# Nanobody substitutions against bacterial ribonuclease 3

Target, bacterial ribonuclease 3: MGLDESEILLDQLLQEFGIKPLNIHIYRQAMTHSSFLNEQGLPSWEGNERLEFLGDAVIGLVVTEALYQHYPEKREGELSKIKSVLVSRATLAGCSREIGLSRPLKLGIGETKSGGKGRQSILAAIFESFVGALYLDLGFETARDYILRHLEPSMQRLGESDTAQDDKSRLQEMIQRRTGQIPRYRVIRSEGPDHEKWFEVEVSLRGVTLARGEGSSKKKRRTEFGPQCTSVPRPAG

Starting nanobody, numbered sequentially: QLQLVESGGGLVQAGGSMRLSCAASRNVMFFTLGWHRQAPGKQRELVAKIYGQRPDYADSVKGRFTISRDNTKNTVYLQMNSLKVEDTAVYYCAAYSYSEPRVYWGQGTQVTVSS

Predicted structure:
Amino acid sequence: MGLDESEILLDQLLQEFGIKPLNIHIYRQAMTHSSFLNEQGLPSWEGNERLEFLGDAVIGLVVTEALYQHYPEKREGELSKIKSVLVSRATLAGCSREIGLSRPLKLGIGETKSGGKGRQSILAAIFESFVGALYLDLGFETARDYILRHLEPSMQRLGESDTAQDDKSRLQEMIQRRTGQIPRYRVIRSEGPDHEKWFEVEVSLRGVTLARGEGSSKKKRRTEFGPQCTSVPRPAG
Amino acid sequence: QLQLVESGGGLVQAGGSMRLSCAASRNVMFFTLGWHRQAPGKQRELVAKIYGQRPDYADSVKGRFTISRDNTKNTVYLQMNSLKVEDTAVYYCAAYSYSEPRVYWGQGTQVTVSS
């Protein structure tokens, strides 16, 4: 992929989320994998690994606080179990697939040919590096809102699966997931480089159509929520 | 669909207290709940919001207003103390979540603070 194509795709992705970058270069860095740098003979610190390191901490903080705030009656051990699933490589990779974060990703030619844009470790890493970029560029509240947009529905499902609801509710949620739908906030399967249509899969009777990943579906996937938007929408016209 | 019904507004003397309530028609545990207000001739502004148990307040009301929620009743409250004439407004309950693309509004309740 040419450098101009990656930058165009990144600009499109940022627009889909309503993100107005102050420093576009940090997002370009967030989307630069070490394999690309290796083939270009460029230093490793120009890639996304340090942003991934930072983003992991921000995700952990945001998820931990959200669990603390929503479940004041749960013990620390219960919260830790839910958190470990929410921040797992599989969960974060699923978010990246739903969003289409791999579209602007710069990979080495060898990595690309081996299916790197669909690889779980790479997809998880770019979710973290993008959060790191959001945090540095636009601040904690923007990063927090982005994280919660993509992880809070999964948090709700995981937290409620340990209620007095029995294995029946768990099974119903699992059956819903296996109907071939990949929920917007969790991913059971990945479809490679093409954007993957994601549907939130709930146990409820609501056929909640997830917007596709917020990526290529553009603003139709973006809700009323953006990095710099108010938390208060305007009154209905 | 989610319906929000406010109660508790009315007339109060400056320095007094008032409590607003907003009952939701269904489970709002994962919603951010909040109160907004619109004074005559002004834009609607956020007064307070609560995410889980974490409140956030506009500077103009910090220390005087307290937002709280009771998820077993699907209800959010606004305790307003040390009221000022400037607090006179229509107060609106709002609810939104990251999983739903819309914000739900109540019909509003008038709060009038007399000097």

All structures and effects on binding described here were computed, and none was measured.

## Trial 1: p.Met29Leu, p.Tyr96Gly, p.Pro101Asp, p.Arg102Ile

These four substitutions reduced predicted binding relative to the start, which remained the working design. The nanobody docked differently: in CDR1, Met29 had rested on target Tyr71, whereas Leu29 met target Gly18. The three CDR3 positions made little or no contact before or after.

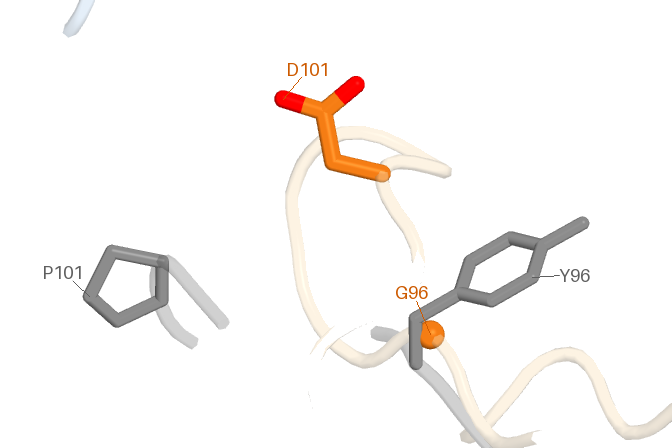
Close-up of p.Pro101Asp and p.Tyr96Gly, with old side chains gray and new ones orange; target residues, otherwise blue, are too distant to appear. Dashes in these pictures mark polar contacts in a single prediction; the text follows the consensus of the predictions, so the two can differ.

## Trial 2: p.Met29Leu, p.Arg54Gln, p.Tyr98Glu, p.Val103Asn

This set greatly reduced predicted binding, leaving no reliable model of the complex. Arg54 in CDR2 had formed a salt bridge with target Glu65, and Tyr98 in CDR3 had lain against target Asp145, Leu148, Arg149 and Glu152. Those two acids may have repelled a glutamate at 98.

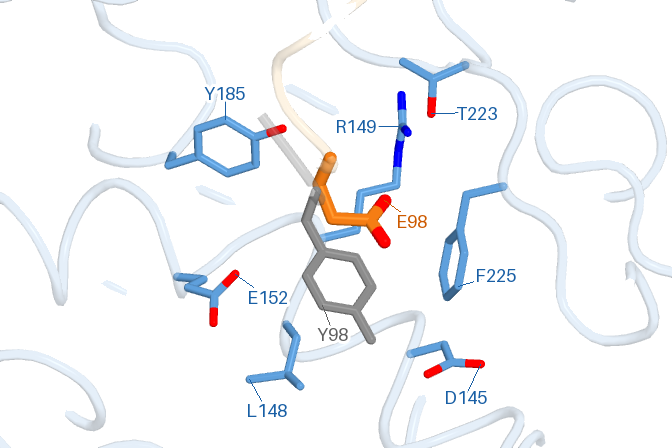
p.Tyr98Glu overlaid on the earlier pose, near target Asp145, Leu148, Arg149 and Glu152.

## Trial 3: p.Met29Val, p.Phe30Gln, p.Tyr51Arg, p.Val103Lys

Together these substitutions were predicted to diminish binding sharply, and the nanobody could not be placed with confidence. Its Phe30 had contacted target His70, Tyr71, Glu152 and Gln156, while its Tyr51 had covered target Ala66 and Leu148 and hydrogen-bonded to His70 and Glu152. Flexible polar side chains were probably poor replacements for the two rings.

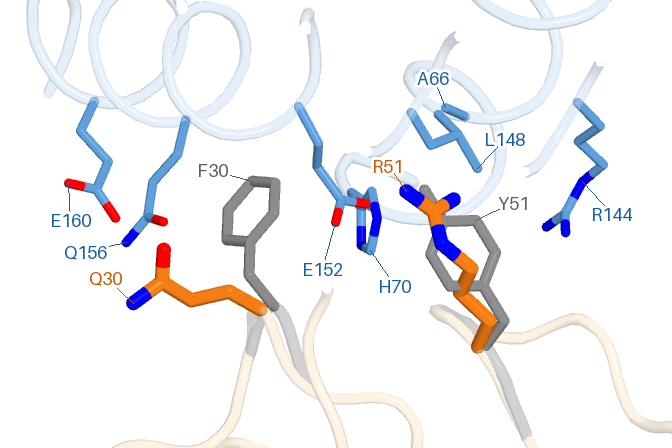
p.Tyr51Arg and p.Phe30Gln on the earlier pose, beside target Ala66, His70, Leu148 and Glu152.

## Trial 4: p.Tyr96Asn, p.Tyr98Glu

Predicted binding was reduced by this CDR3 pair. In a shifted pose, Glu98 still touched target Leu148 and Arg149, but tyrosine's hydrogen bond to target Asp145 gave way to a likely repulsion between acids. Position 96 had no stable contact in either form.

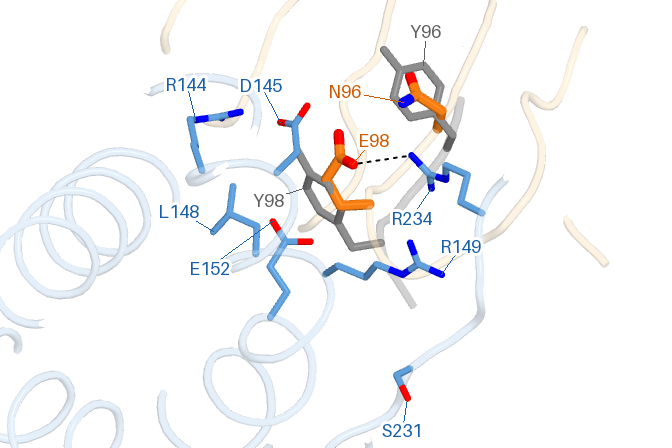
p.Tyr98Glu and p.Tyr96Asn with target Asp145, Leu148 and Arg149.

## Trial 5: p.Phe31Leu, p.Tyr51Trp

With these two substitutions predicted binding improved, and both entered the working design. Trp51 lost tyrosine's hydrogen bonds but spread across target Glu65, Ala66, Gln69, His70, Arg144 and Leu148, suggesting that a larger ring suited this helical surface. Leu31 only grazed the target, although its share was not isolated. As the pose shifted, binder Ser97 gained a hydrogen bond to target Glu152, and binder Tyr98 lost its bond to target Asp145.

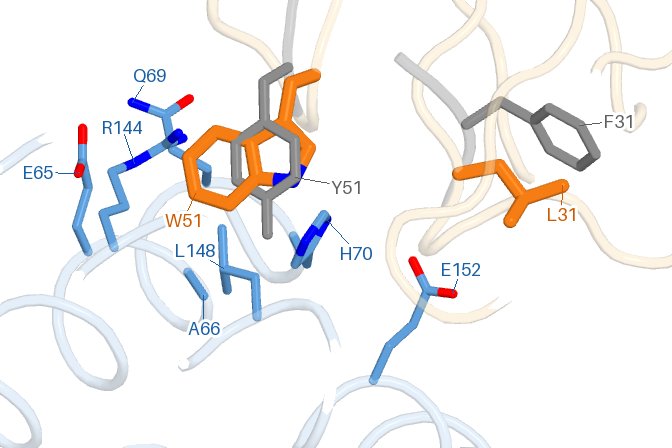
p.Tyr51Trp and p.Phe31Leu with target Glu65, Ala66, Gln69, His70 and Leu148.

## Trial 6: p.Arg54Asn, p.Ser99Thr

The pair was predicted to diminish binding greatly. Asn54 hydrogen-bonded to target Gln69 but lacked arginine's salt bridge. Ser99 had bonded to target Glu152 through both backbone and side chain, whereas Thr99 lay against target Phe225 in a shifted pose. Threonine's extra methyl may have fitted poorly beside Glu152.

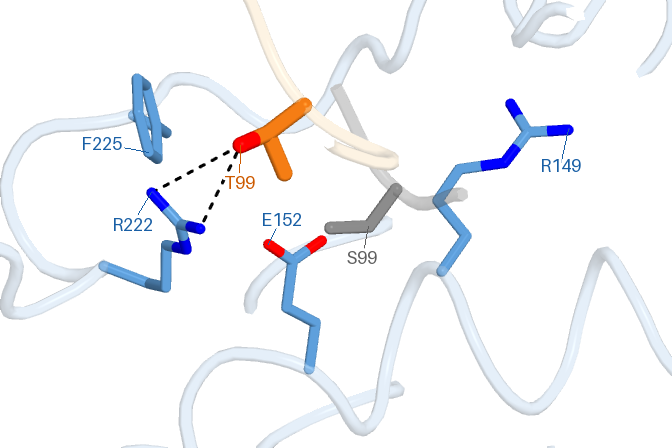
p.Ser99Thr in the new pose, with target Arg149, Glu152 and Phe225.

## Trial 7: p.Phe30Asn, p.Tyr98Ile

Replacing these two aromatics strongly reduced predicted binding, and no dependable pose emerged. Phe30 had sat among target His70, Tyr71, Met155, Gln156 and Gly159, while Tyr98 had covered target Leu148 and hydrogen-bonded to Arg144. The smaller replacements presumably could not cover the same surfaces.

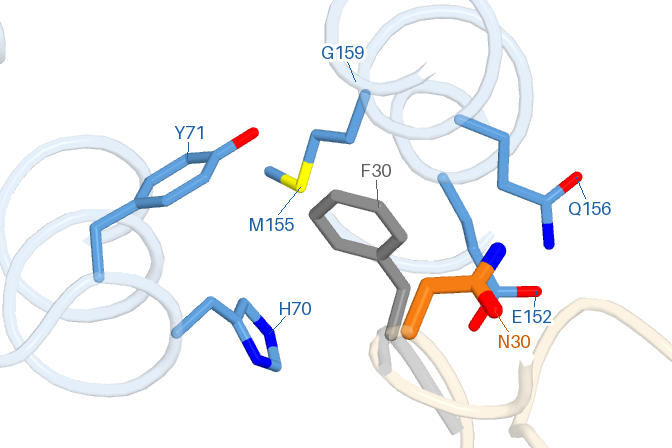
p.Phe30Asn overlaid on the earlier pose, among target His70, Tyr71 and Met155.

## Trial 8: p.Trp51Tyr, p.Gly52Tyr

Predicted binding was much reduced with these adjacent CDR2 tyrosines. The nanobody adopted another pose, in which both hydrogen-bonded to target Arg149 and Tyr52 also touched target Phe17. Gly52 had only brushed target Gln69 and His70, so a ring there may have crowded the loop just as tryptophan's broad contact was removed.

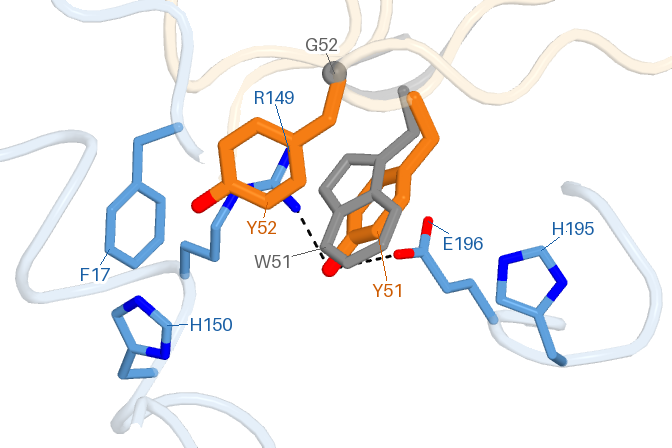
p.Trp51Tyr and p.Gly52Tyr in the new pose, with target Phe17 and Arg149.

## Trial 9: p.Met29Lys, p.Trp51Tyr, p.Gln53Gly, p.Tyr98Phe

This combination sharply reduced predicted binding. Met29 had lain against target His70 and Tyr71, where a charged lysine might be unwelcome, and Gln53 had touched target Pro72 while its backbone bonded to Gln69. Without a trustworthy pose, the loss could not be traced to one substitution.

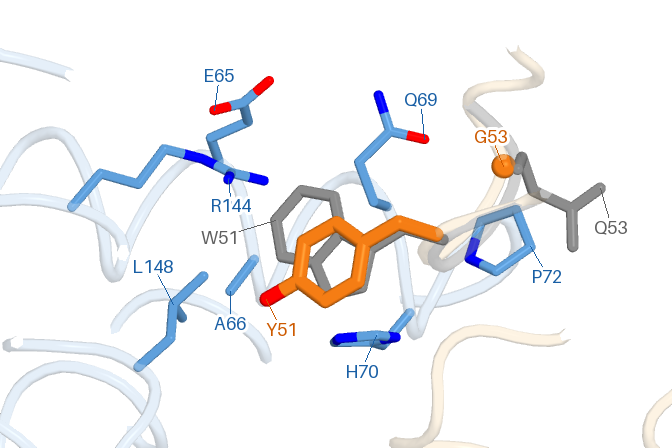
p.Trp51Tyr and p.Gln53Gly on the earlier pose, near target Gln69, His70 and Pro72.

## Trial 10: p.Trp51Tyr, p.Gln53Gly, p.Tyr98Phe, p.Val103Glu

A large reduction in predicted binding followed these substitutions. Tyr51 retained only His70 of tryptophan's target partners. Gly53 kept a backbone bond to target Gln69 but lost Pro72, and Phe98 kept tyrosine's packing but had no hydroxyl for target Arg144. Glu103 made no lasting contact. Several losses probably added up in the shifted pose.

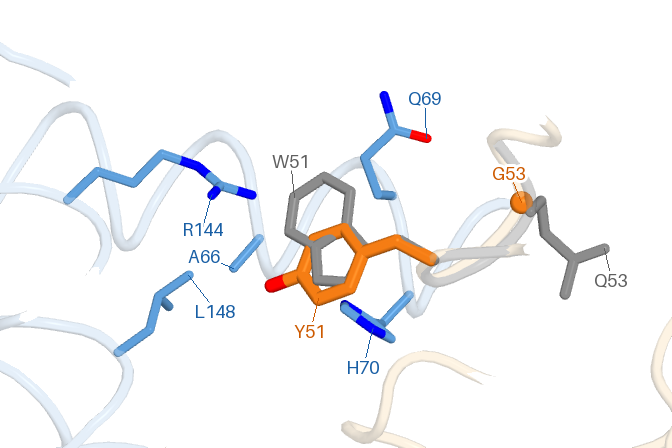
p.Trp51Tyr and p.Gln53Gly in the new pose, with target Ala66, Gln69 and His70.

## Trial 11: p.Met29Leu, p.Arg54Asp, p.Pro55Thr, p.Pro101Arg

These substitutions were predicted to boost binding, and all four were carried forward. In a shifted pose, Leu29 stayed against target His70 and Tyr71, its backbone now bonding to Gln156, and binder Phe30 reached target Ala66 and Leu67. Asp54 kept the backbone bond to target Gln69, shedding both the Glu65 salt bridge and a possible repulsion from target Arg144. Thr55 made no stable contact, and Arg101 touched target Arg149 despite their like charges. Leu29 had also appeared in two rejected sets, so the combination may have mattered.

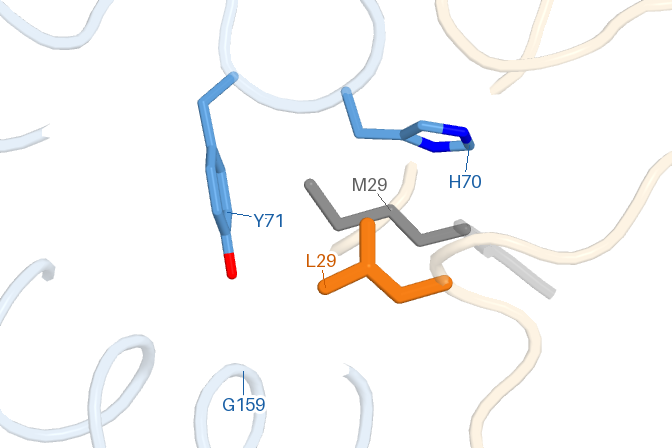
p.Met29Leu with target His70, Tyr71 and Gly159.

## Trial 12: p.Gln53His, p.Asp54Thr

This CDR2 pair greatly reduced predicted binding. His53 still touched target Pro72 and Thr54 hydrogen-bonded to target Gln69, but both positions lost their backbone bonds to Gln69, which may have anchored the loop. Binder Leu29 and Phe30 also lost packing against target His70 and Ala66, respectively.

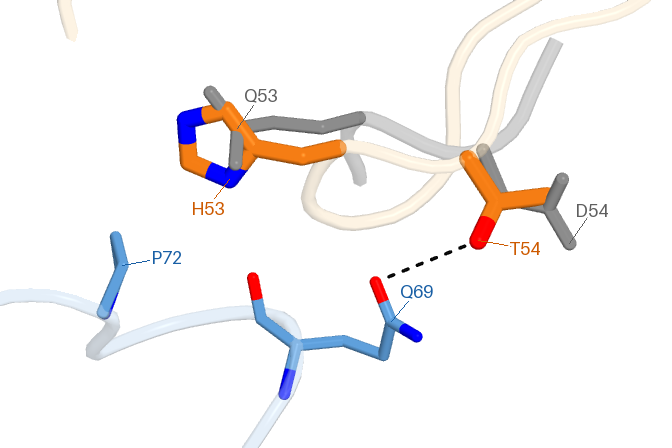
p.Gln53His and p.Asp54Thr with target Gln69 and Pro72.

## Trial 13: p.Gly52Tyr, p.Asp54Glu, p.Tyr98Leu, p.Arg101Ser

The four were predicted to diminish binding severely, and no credible complex resulted. The backbones of Gly52 and Asp54 had bonded to target His70 and Gln69, while Tyr98 and Arg101 had met target Leu148 and Arg149. Added bulk at 52 and the missing ring at 98 were plausible causes.

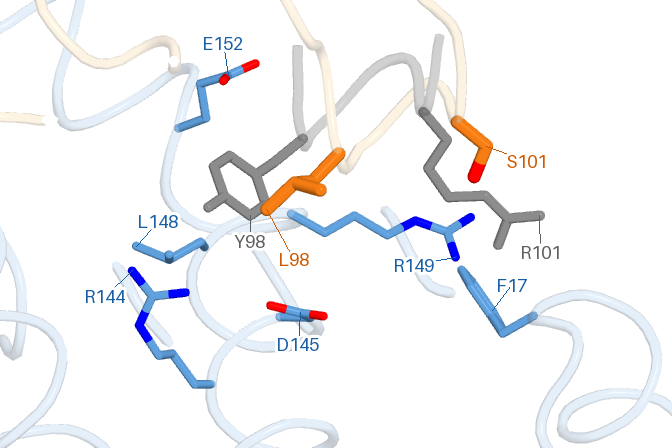
p.Tyr98Leu and p.Arg101Ser on the earlier pose, near target Arg144, Leu148 and Arg149.

## Trial 14: p.Glu100Thr, p.Arg102Lys

Predicted binding was improved by this CDR3 pair, which joined the working design. Glu100 had skimmed target Glu152, while Thr100 and both residues at 102 lacked persistent contacts. Removing an acid near another acid may have helped, and the pose shifted, but the contacts did not clearly explain the gain.

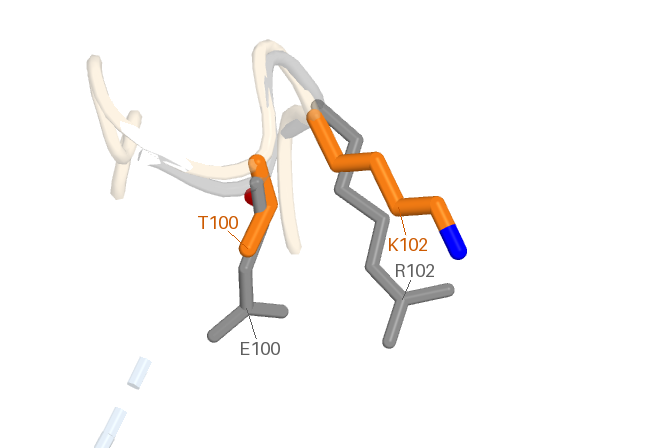
p.Glu100Thr and p.Arg102Lys in the new pose, with no target residue near enough to draw.

## Trial 15: p.Arg26Tyr, p.Leu33Ile, p.Ala94Gly, p.Tyr104His

These CDR1 and CDR3 substitutions strongly reduced predicted binding and left the pose uncertain. Ala94 had contacted target Phe225, Leu33 had grazed it, and the other two had no regular partner. Such sparse contacts explained little, though the loops' own structure may have been disturbed.

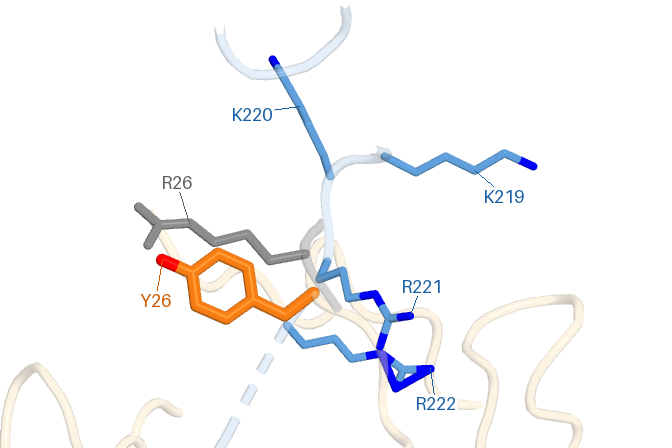
p.Arg26Tyr on the earlier pose, near target Lys219, Lys220, Arg221 and Arg222.

## Trial 16: p.Asp54Glu, p.Tyr98Asp, p.Val103Ala, p.Tyr104Leu

With this set, predicted binding was greatly reduced. Glu54 came near target Glu65, and Asp98 lay near target Glu152 without tyrosine's contact with Leu148, suggesting repulsion at both sites. The shorter Ala103 lost valine's contact with target Phe225, and position 104 still had no steady partner.

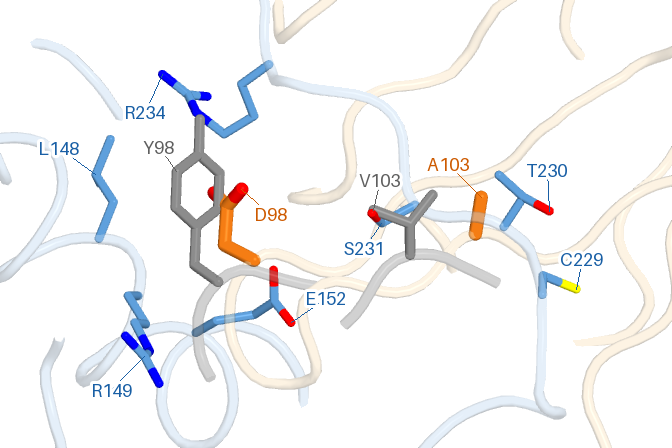
p.Tyr98Asp and p.Val103Ala with target Leu148, Arg149, Glu152 and Arg234.

## The substitutions carried forward

The best design came from trial 14 and combined p.Met29Leu, p.Phe31Leu, p.Tyr51Trp, p.Arg54Asp, p.Pro55Thr, p.Glu100Thr, p.Pro101Arg and p.Arg102Lys. Its predicted binding was greatly improved over the start, and its interface was modelled with confidence.

Final sequence: QLQLVESGGGLVQAGGSMRLSCAASRNVLFLTLGWHRQAPGKQRELVAKIWGQDTDYADSVKGRFTISRDNTKNTVYLQMNSLKVEDTAVYYCAAYSYSTRKVYWGQGTQVTVSS

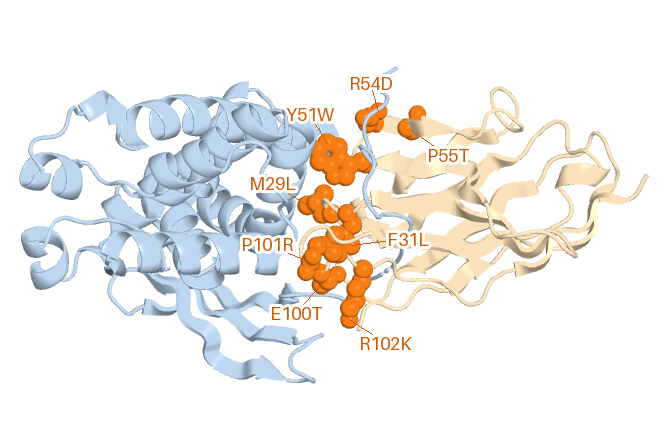
The whole final complex, with the target pale blue, the nanobody pale orange and its substituted side chains as orange spheres.

## What the predictions favored

Because substitutions always came in groups, preferences at single positions remained inferences. The predictions favored a hydrophobic, largely aromatic binder face: Leu29 and Phe30 against target His70 and Tyr71, Trp51 spanning target Ala66, His70 and Leu148, and Tyr98 on target Leu148. Binder Ala94 and Val103 added nonpolar contact with target Phe225.

Around that face they favored hydrogen bonds, from the backbone of binder Gly52, Gln53 and Asp54 to target Gln69 and His70, and from the small hydroxyl side chains of binder Ser97 and Ser99 to target Glu152.

They disfavored sets that made position 30 polar, returned Trp51 to tyrosine, enlarged Gly52, or replaced Gln53, Ser99 or Val103. Every set that replaced Tyr98 also fared worse, and acids were a particularly doubtful choice there, beside target Asp145 and Glu152.